Designing a minibinder for a DUF2200 domain-containing protein

Target, a DUF2200 domain-containing protein from Bullifex: MDMEKLFNFKLSKIYPLLVAKAQKKNRSEEEVIACIIWLTGYDEEKIKNILLSDITYKDFFVNAPCMNEKRYLVKGSICGIKIEAIEDPIYKDIRILDKLIDDLAKGKSLEKLLP

Starting binder, 94 residues: MSEMERRILEEMRRELKEEFAKEDVRLSERRIRKLLADFLEMIEILGEMGVRSERDFIEYLREVVPWLARKYAKIKRRIERAGGGEEQVQAAFD

Modelled complex:
Amino acid sequence: MDMEKLFNFKLSKIYPLLVAKAQKKNRSEEEVIACIIWLTGYDEEKIKNILLSDITYKDFFVNAPCMNEKRYLVKGSICGIKIEAIEDPIYKDIRILDKLIDDLAKGKSLEKLLP
Amino acid sequence: MSEMERRILEEMRRELKEEFAKEDVRLSERRIRKLLADFLEMIEILGEMGVRSERDFIEYLREVVPWLARKYAKIKRRIERAGGGEEQVQAAFD
């Protein structure tokens, strides 16, 4: 795993993959946006504007207005990686988002997913 | 570019043409090449996130194609509502 490579991918290429994961299981793009808003504090309009830019995945998290303190309640594994064991804070936030979308795709309601 | 990546992109080219035709959206060869370059980057992203098999790469990317087609269809519809024709639609994709 190359964290530097992952950090430097453009958000504009990441976001469609998150939406695709949710839509495969009949969850909406709006629900994906709700997960992102909850996690990062960006509002929907800002997210749409950022997606038109060349912002990297790392800078997306670094520049977030308010990373939700409750995000550390997100636990468990994604792709064989235990989230609570991740040391790098940006990589942890990346995997937290991945886990949120995975759980969304598995059918969890937004109320249960985003306390 | 690996042989697996080439096979995936060949499938994605076919999926792009099929799905965009369903939305009645014409893609230039230049636009197709740009979208395929984006898919190549997405393959790399998926690999860093744990995807390994050709089948799983294709399944992920196949879901991106209808999302892209709907995005382009919305742009086309907006231009047509404003009285634009095919030339204006194609320019708006850039």

The site is a mostly helical surface where the target's hydrophobic F9, I14, P16 and L17 lie among the lysines K5, K13, K21 and K24. The binder covers it with its second and third helices. All structures and outcomes here are a model's predictions, plausible but untested by experiment.

1. Q: What do E44->D and L46->F, both in the binder's second helix, do? A: Predicted affinity falls far below that of the starting design, which remains the current lead. The shorter D44 stops packing against target K5 but keeps the salt bridge to it and the contact with F9. F46 meets target L17, as the leucine did. These small differences do not explain the loss.

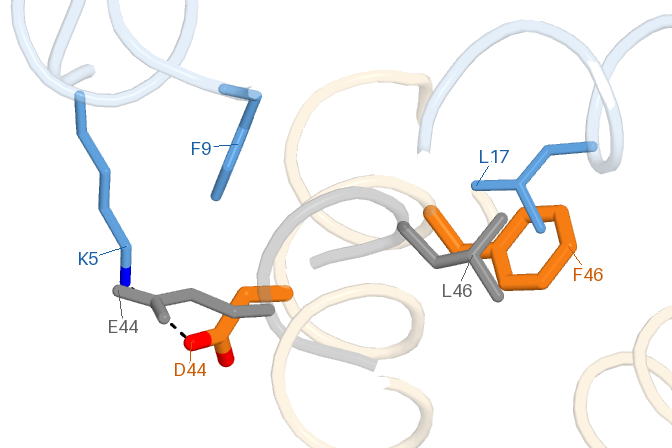
E44->D and L46->F beside target K5, F9 and L17, with old side chains gray, new ones orange and target residues blue. Only one of the repeated predictions is pictured each time, with dashes for its possible hydrogen bonds; the description keeps to bonds found in a majority of the models.

2. Q: How do L46->K and E48->M fare in the same helix? A: Computed binding goes down sharply. M48 lies against target K5, L6 and F9 but lacks the glutamate's hydrogen bond to the D2 backbone. K46 still touches target L17, now bringing a charge near that hydrophobic residue. Either change could be responsible.

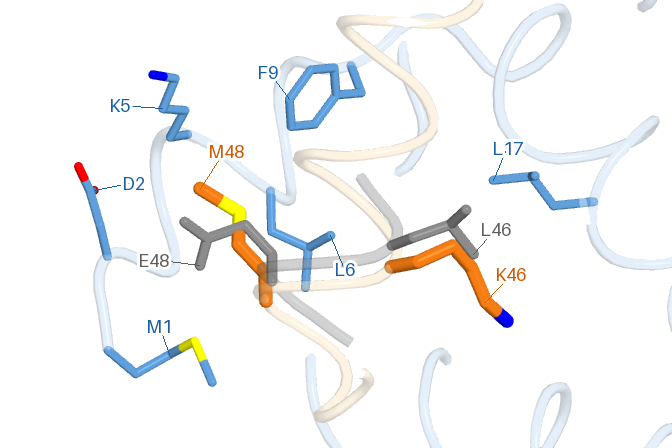
L46->K and E48->M with target M1, D2, K5, L6, F9 and L17.

3. Q: What about E63->K and V64->W in the third helix? A: The modelled interaction gets much weaker. Position 63 keeps target A20 but loses K24, possibly through repulsion between lysines. The bulky W64 stays on target P16, while binder M42 loses P16 and binder W67 loses its hydrogen bond to target E29. The effects of charge and bulk cannot be separated.

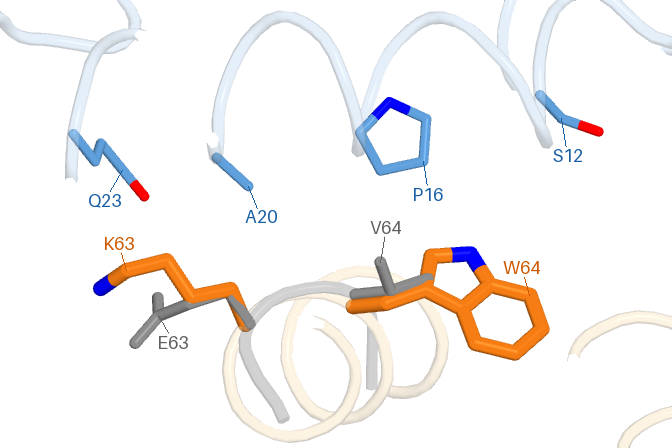
E63->K and V64->W near target S12, P16, A20 and Q23.

4. Q: What does E63->I do alone? A: Predicted affinity is lower. The glutamate reached target A20 and K24, whereas isoleucine here reaches only A20. Losing K24 may contribute, although contacts also rearrange along the binder's second helix.

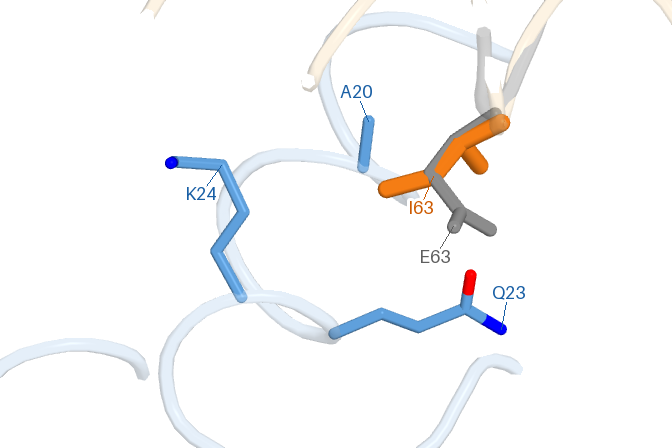
E63->I with target A20, Q23 and K24.

5. Q: What follows from M49->D in the second helix? A: Predicted affinity falls steeply. Methionine rested against target D98, while aspartate sits near the like charge of target D102. The binder shifts, and its D38, M42 and E44 lose their packing against target K13, P16 and F9, respectively. Charge repulsion is a plausible contributor.

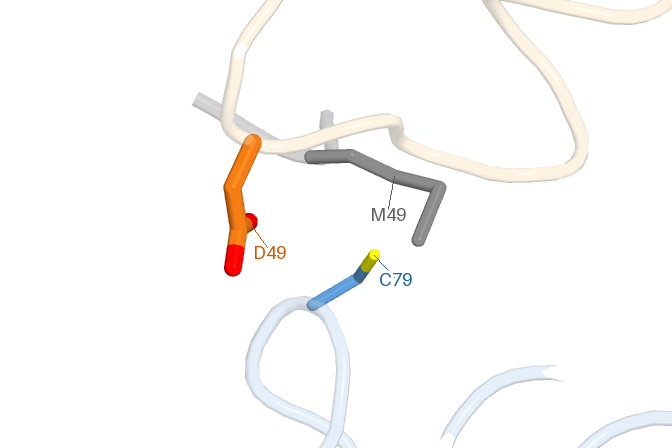
M49->D near target C79.

6. Q: And M49->E, with a longer side chain? A: Computed binding again goes far down. E49 touches target C79 instead of D98, and the binder shifts with the same packing losses. Together, the two acids suggest that this position is better served by an uncharged, hydrophobic side chain.

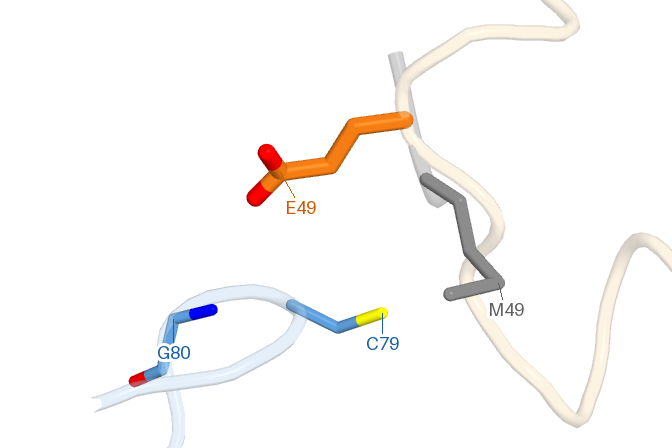
M49->E beside target C79 and G80.

7. Q: What happens when E44->Q removes a charge from the second helix? A: Predicted affinity is about the same, and the change is not kept. Glutamine holds on to target F9 but gives up both the packing and the salt bridge with K5. That salt bridge therefore seems to add little, as is common for ion pairs exposed to water.

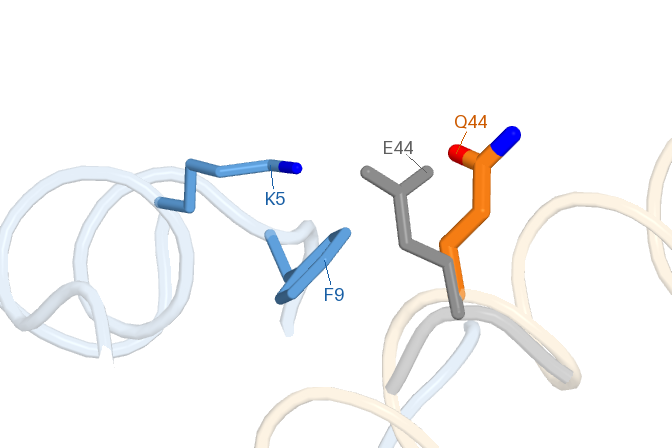
E44->Q with target K5 and F9.

8. Q: How does the binder respond to E48->F with R62->K? A: The modelled interaction gets far weaker. The binder moves, and position 48 leaves target D2, K5 and F9 for L18, K21, I78 and D98, with a backbone hydrogen bond to K21. Position 62, in the third helix, has no lasting target contact before or after. The displacement may explain the loss, but neither change can be singled out.

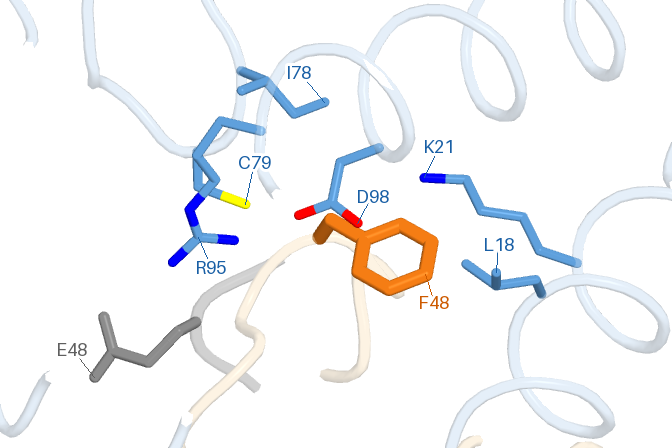
E48->F among target L18, K21, I78, C79, R95 and D98.

9. Q: What if E48->F comes with Y60->D in the third helix? A: Predicted affinity is much lower. The binder shifts again, leaving F48 only grazing target K21. D60 trades the tyrosine's packing against K21 for a salt bridge with target K24. Losing that ring may matter, but the paired changes leave the cause open.

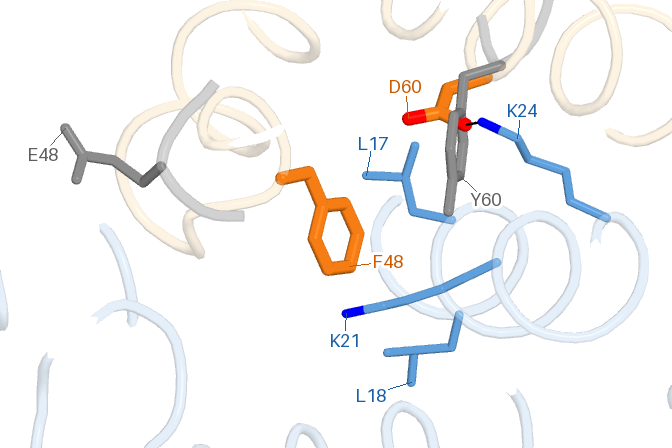
E48->F and Y60->D with target L17, L18, K21 and K24.

10. Q: What is the effect of Y60->F, which removes a hydroxyl? A: Computed binding is essentially unchanged, and the current lead stands. Tyrosine leaned on target K21, whereas phenylalanine just brushes A20. Neither the hydroxyl nor the K21 contact appears essential.

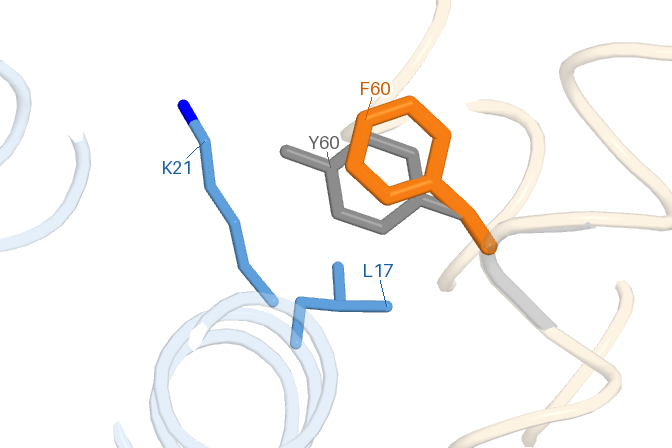
Y60->F near target L17 and K21.

11. Q: What comes of E44->I together with L61->V in the third helix? A: Predicted affinity falls a long way. In the current lead, E44 contacts target K5 and F9, and L61 lightly touches target L17. The new design cannot be placed reliably on the target, so its contacts offer no explanation.

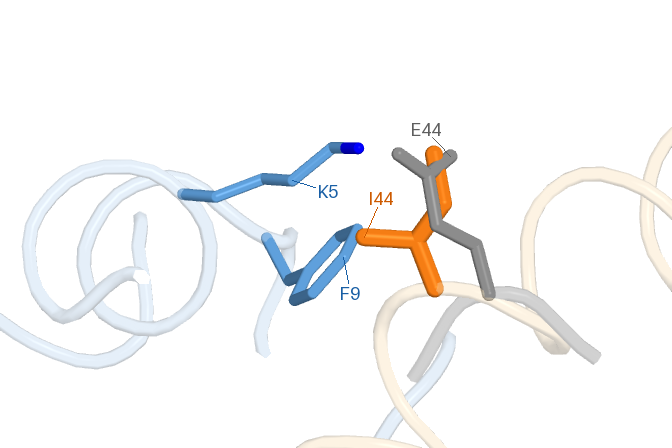
E44->I overlaid on the earlier design's pose, beside target K5 and F9.

12. Q: How do M42->H and E48->L fare in the second helix? A: Computed binding goes down heavily. M42 spanned target K13, P16 and L17, but histidine keeps only L17. L48 touches target K5 and L6, losing F9 and the hydrogen bond to D2. Both changes reduce coverage of the P16 and F9 surfaces, so either may contribute.

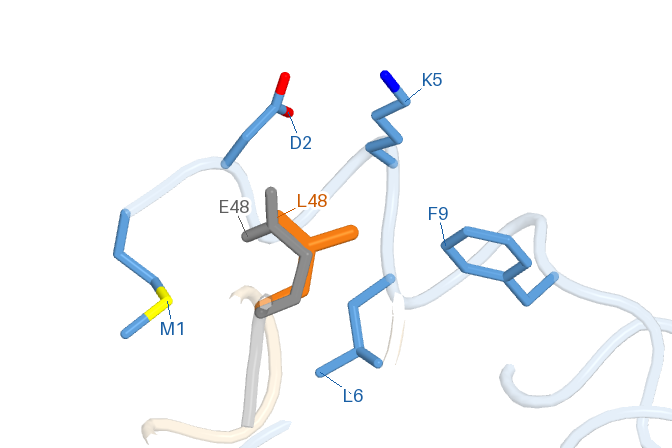
E48->L with target M1, D2, K5, L6 and F9.

13. Q: What does D38->E do in the second helix? A: The modelled interaction gets much weaker. Glutamate still touches target K13 but no longer forms the aspartate's salt bridge. Since the charge is the same, the extra methylene probably puts the carboxylate out of position.

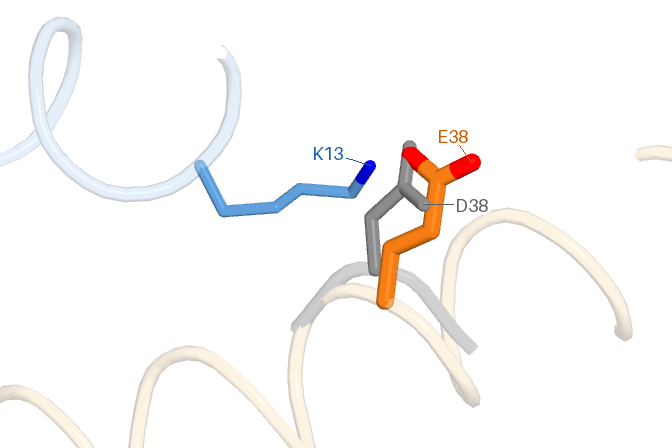
D38->E beside target K13.

14. Q: What happens with F57->K and E63->I, both in the third helix? A: Predicted affinity rises, and this design becomes the current lead. I63 lies against target A20 and K24, as the glutamate did, and its hydrocarbon may suit the alanine and the lysine's stem. Binder E41 gains a hydrogen bond to the target K10 backbone, and binder K71 a salt bridge with target E29. Since E63->I alone lowered predicted affinity, F57->K makes the difference in this pairing. Position 57 has no stable target contact in either form, so its effect is presumably indirect.

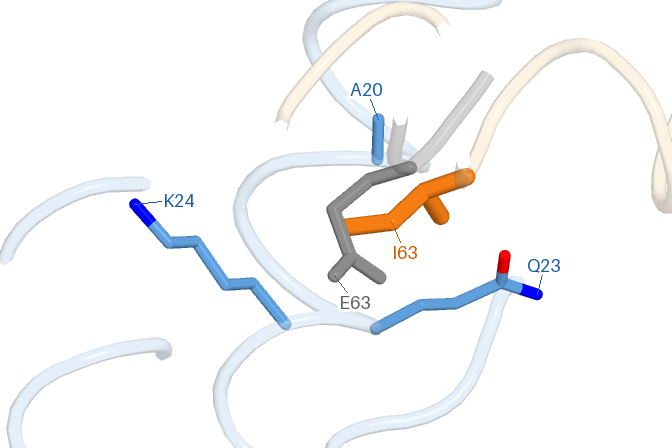
E63->I beside target A20, Q23 and K24.

15. Q: What does E48->F do alone on this new background? A: Computed binding goes up, and the change joins K57 and I63 in the current lead. Before the change, E48 touched target M1 and L6 and formed a salt bridge with R95. The ring gives up that bridge, keeps a backbone hydrogen bond to R95, and spreads over target M1, D2, K5, L6 and F9. Broader packing probably outweighs the lost ion pair. In designs 8 and 9, with other accompanying changes and a shifted binder, the ring missed this patch.

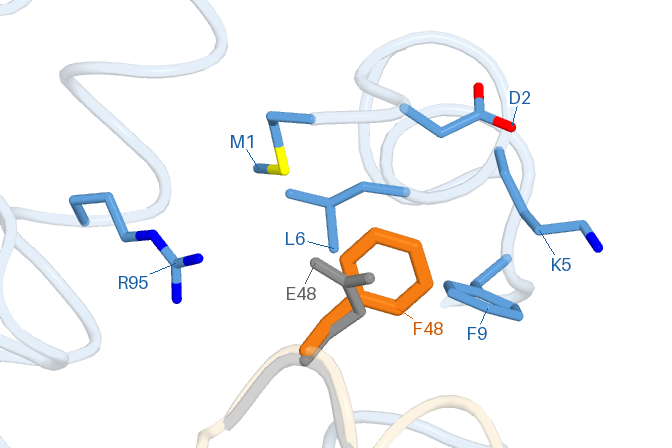
E48->F among target M1, D2, K5, L6, F9 and R95.

16. Q: What do M42->L and E44->R do in the second helix? A: Predicted affinity is far lower, and neither change is kept. L42 retains target K13 and L17 but misses P16. R44 loses the glutamate's contacts with target K5 and F9, perhaps repelled by the lysine. The bonds to target K10 and E29 gained in design 14 also disappear. Each change's share is unknown.

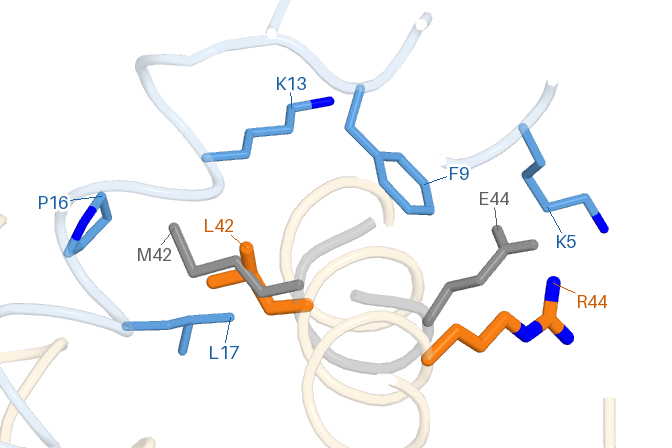
M42->L and E44->R with target K5, F9, K13, P16 and L17.

The best overall is design 15, which carries E48->F, F57->K and E63->I and has far higher predicted affinity than the start.

Final binder: MSEMERRILEEMRRELKEEFAKEDVRLSERRIRKLLADFLEMIEILGFMGVRSERDKIEYLRIVVPWLARKYAKIKRRIERAGGGEEQVQAAFD

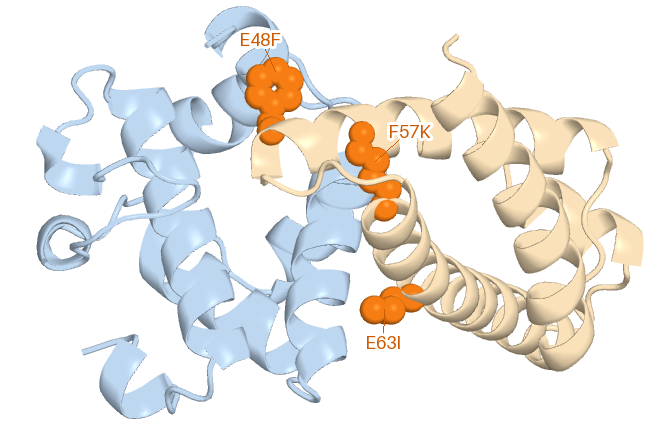
The final complex, with the target pale blue, the binder pale orange and side chains that differ from the start as orange spheres.

What does this target want from a binder? The predictions favor a hydrophobic face on the second helix, with M42, I45, L46 and M49 gathered around target L17 and F48 covering the patch at target L6 and F9. Beside that face, they favor a short acid at binder position 38 to pair with target K13. Position 44 accepts glutamate or glutamine.

On the binder's third helix, the favored design has V64 and W67 on target P16, W67 and K71 bonded to target E29, and E59 paired with target K24. Position 60 accepts tyrosine or phenylalanine. Context matters: I63 is favored only alongside K57, and the gain from F48 is seen only with both present.

The predictions argue against an acid at binder position 49 or a longer one at 38. Less certainly, because these changes came in pairs, they also disfavor replacing M42 or L46, enlarging V64, putting aspartate at 60, and placing positive charge at 44 or 63 near the target's lysines.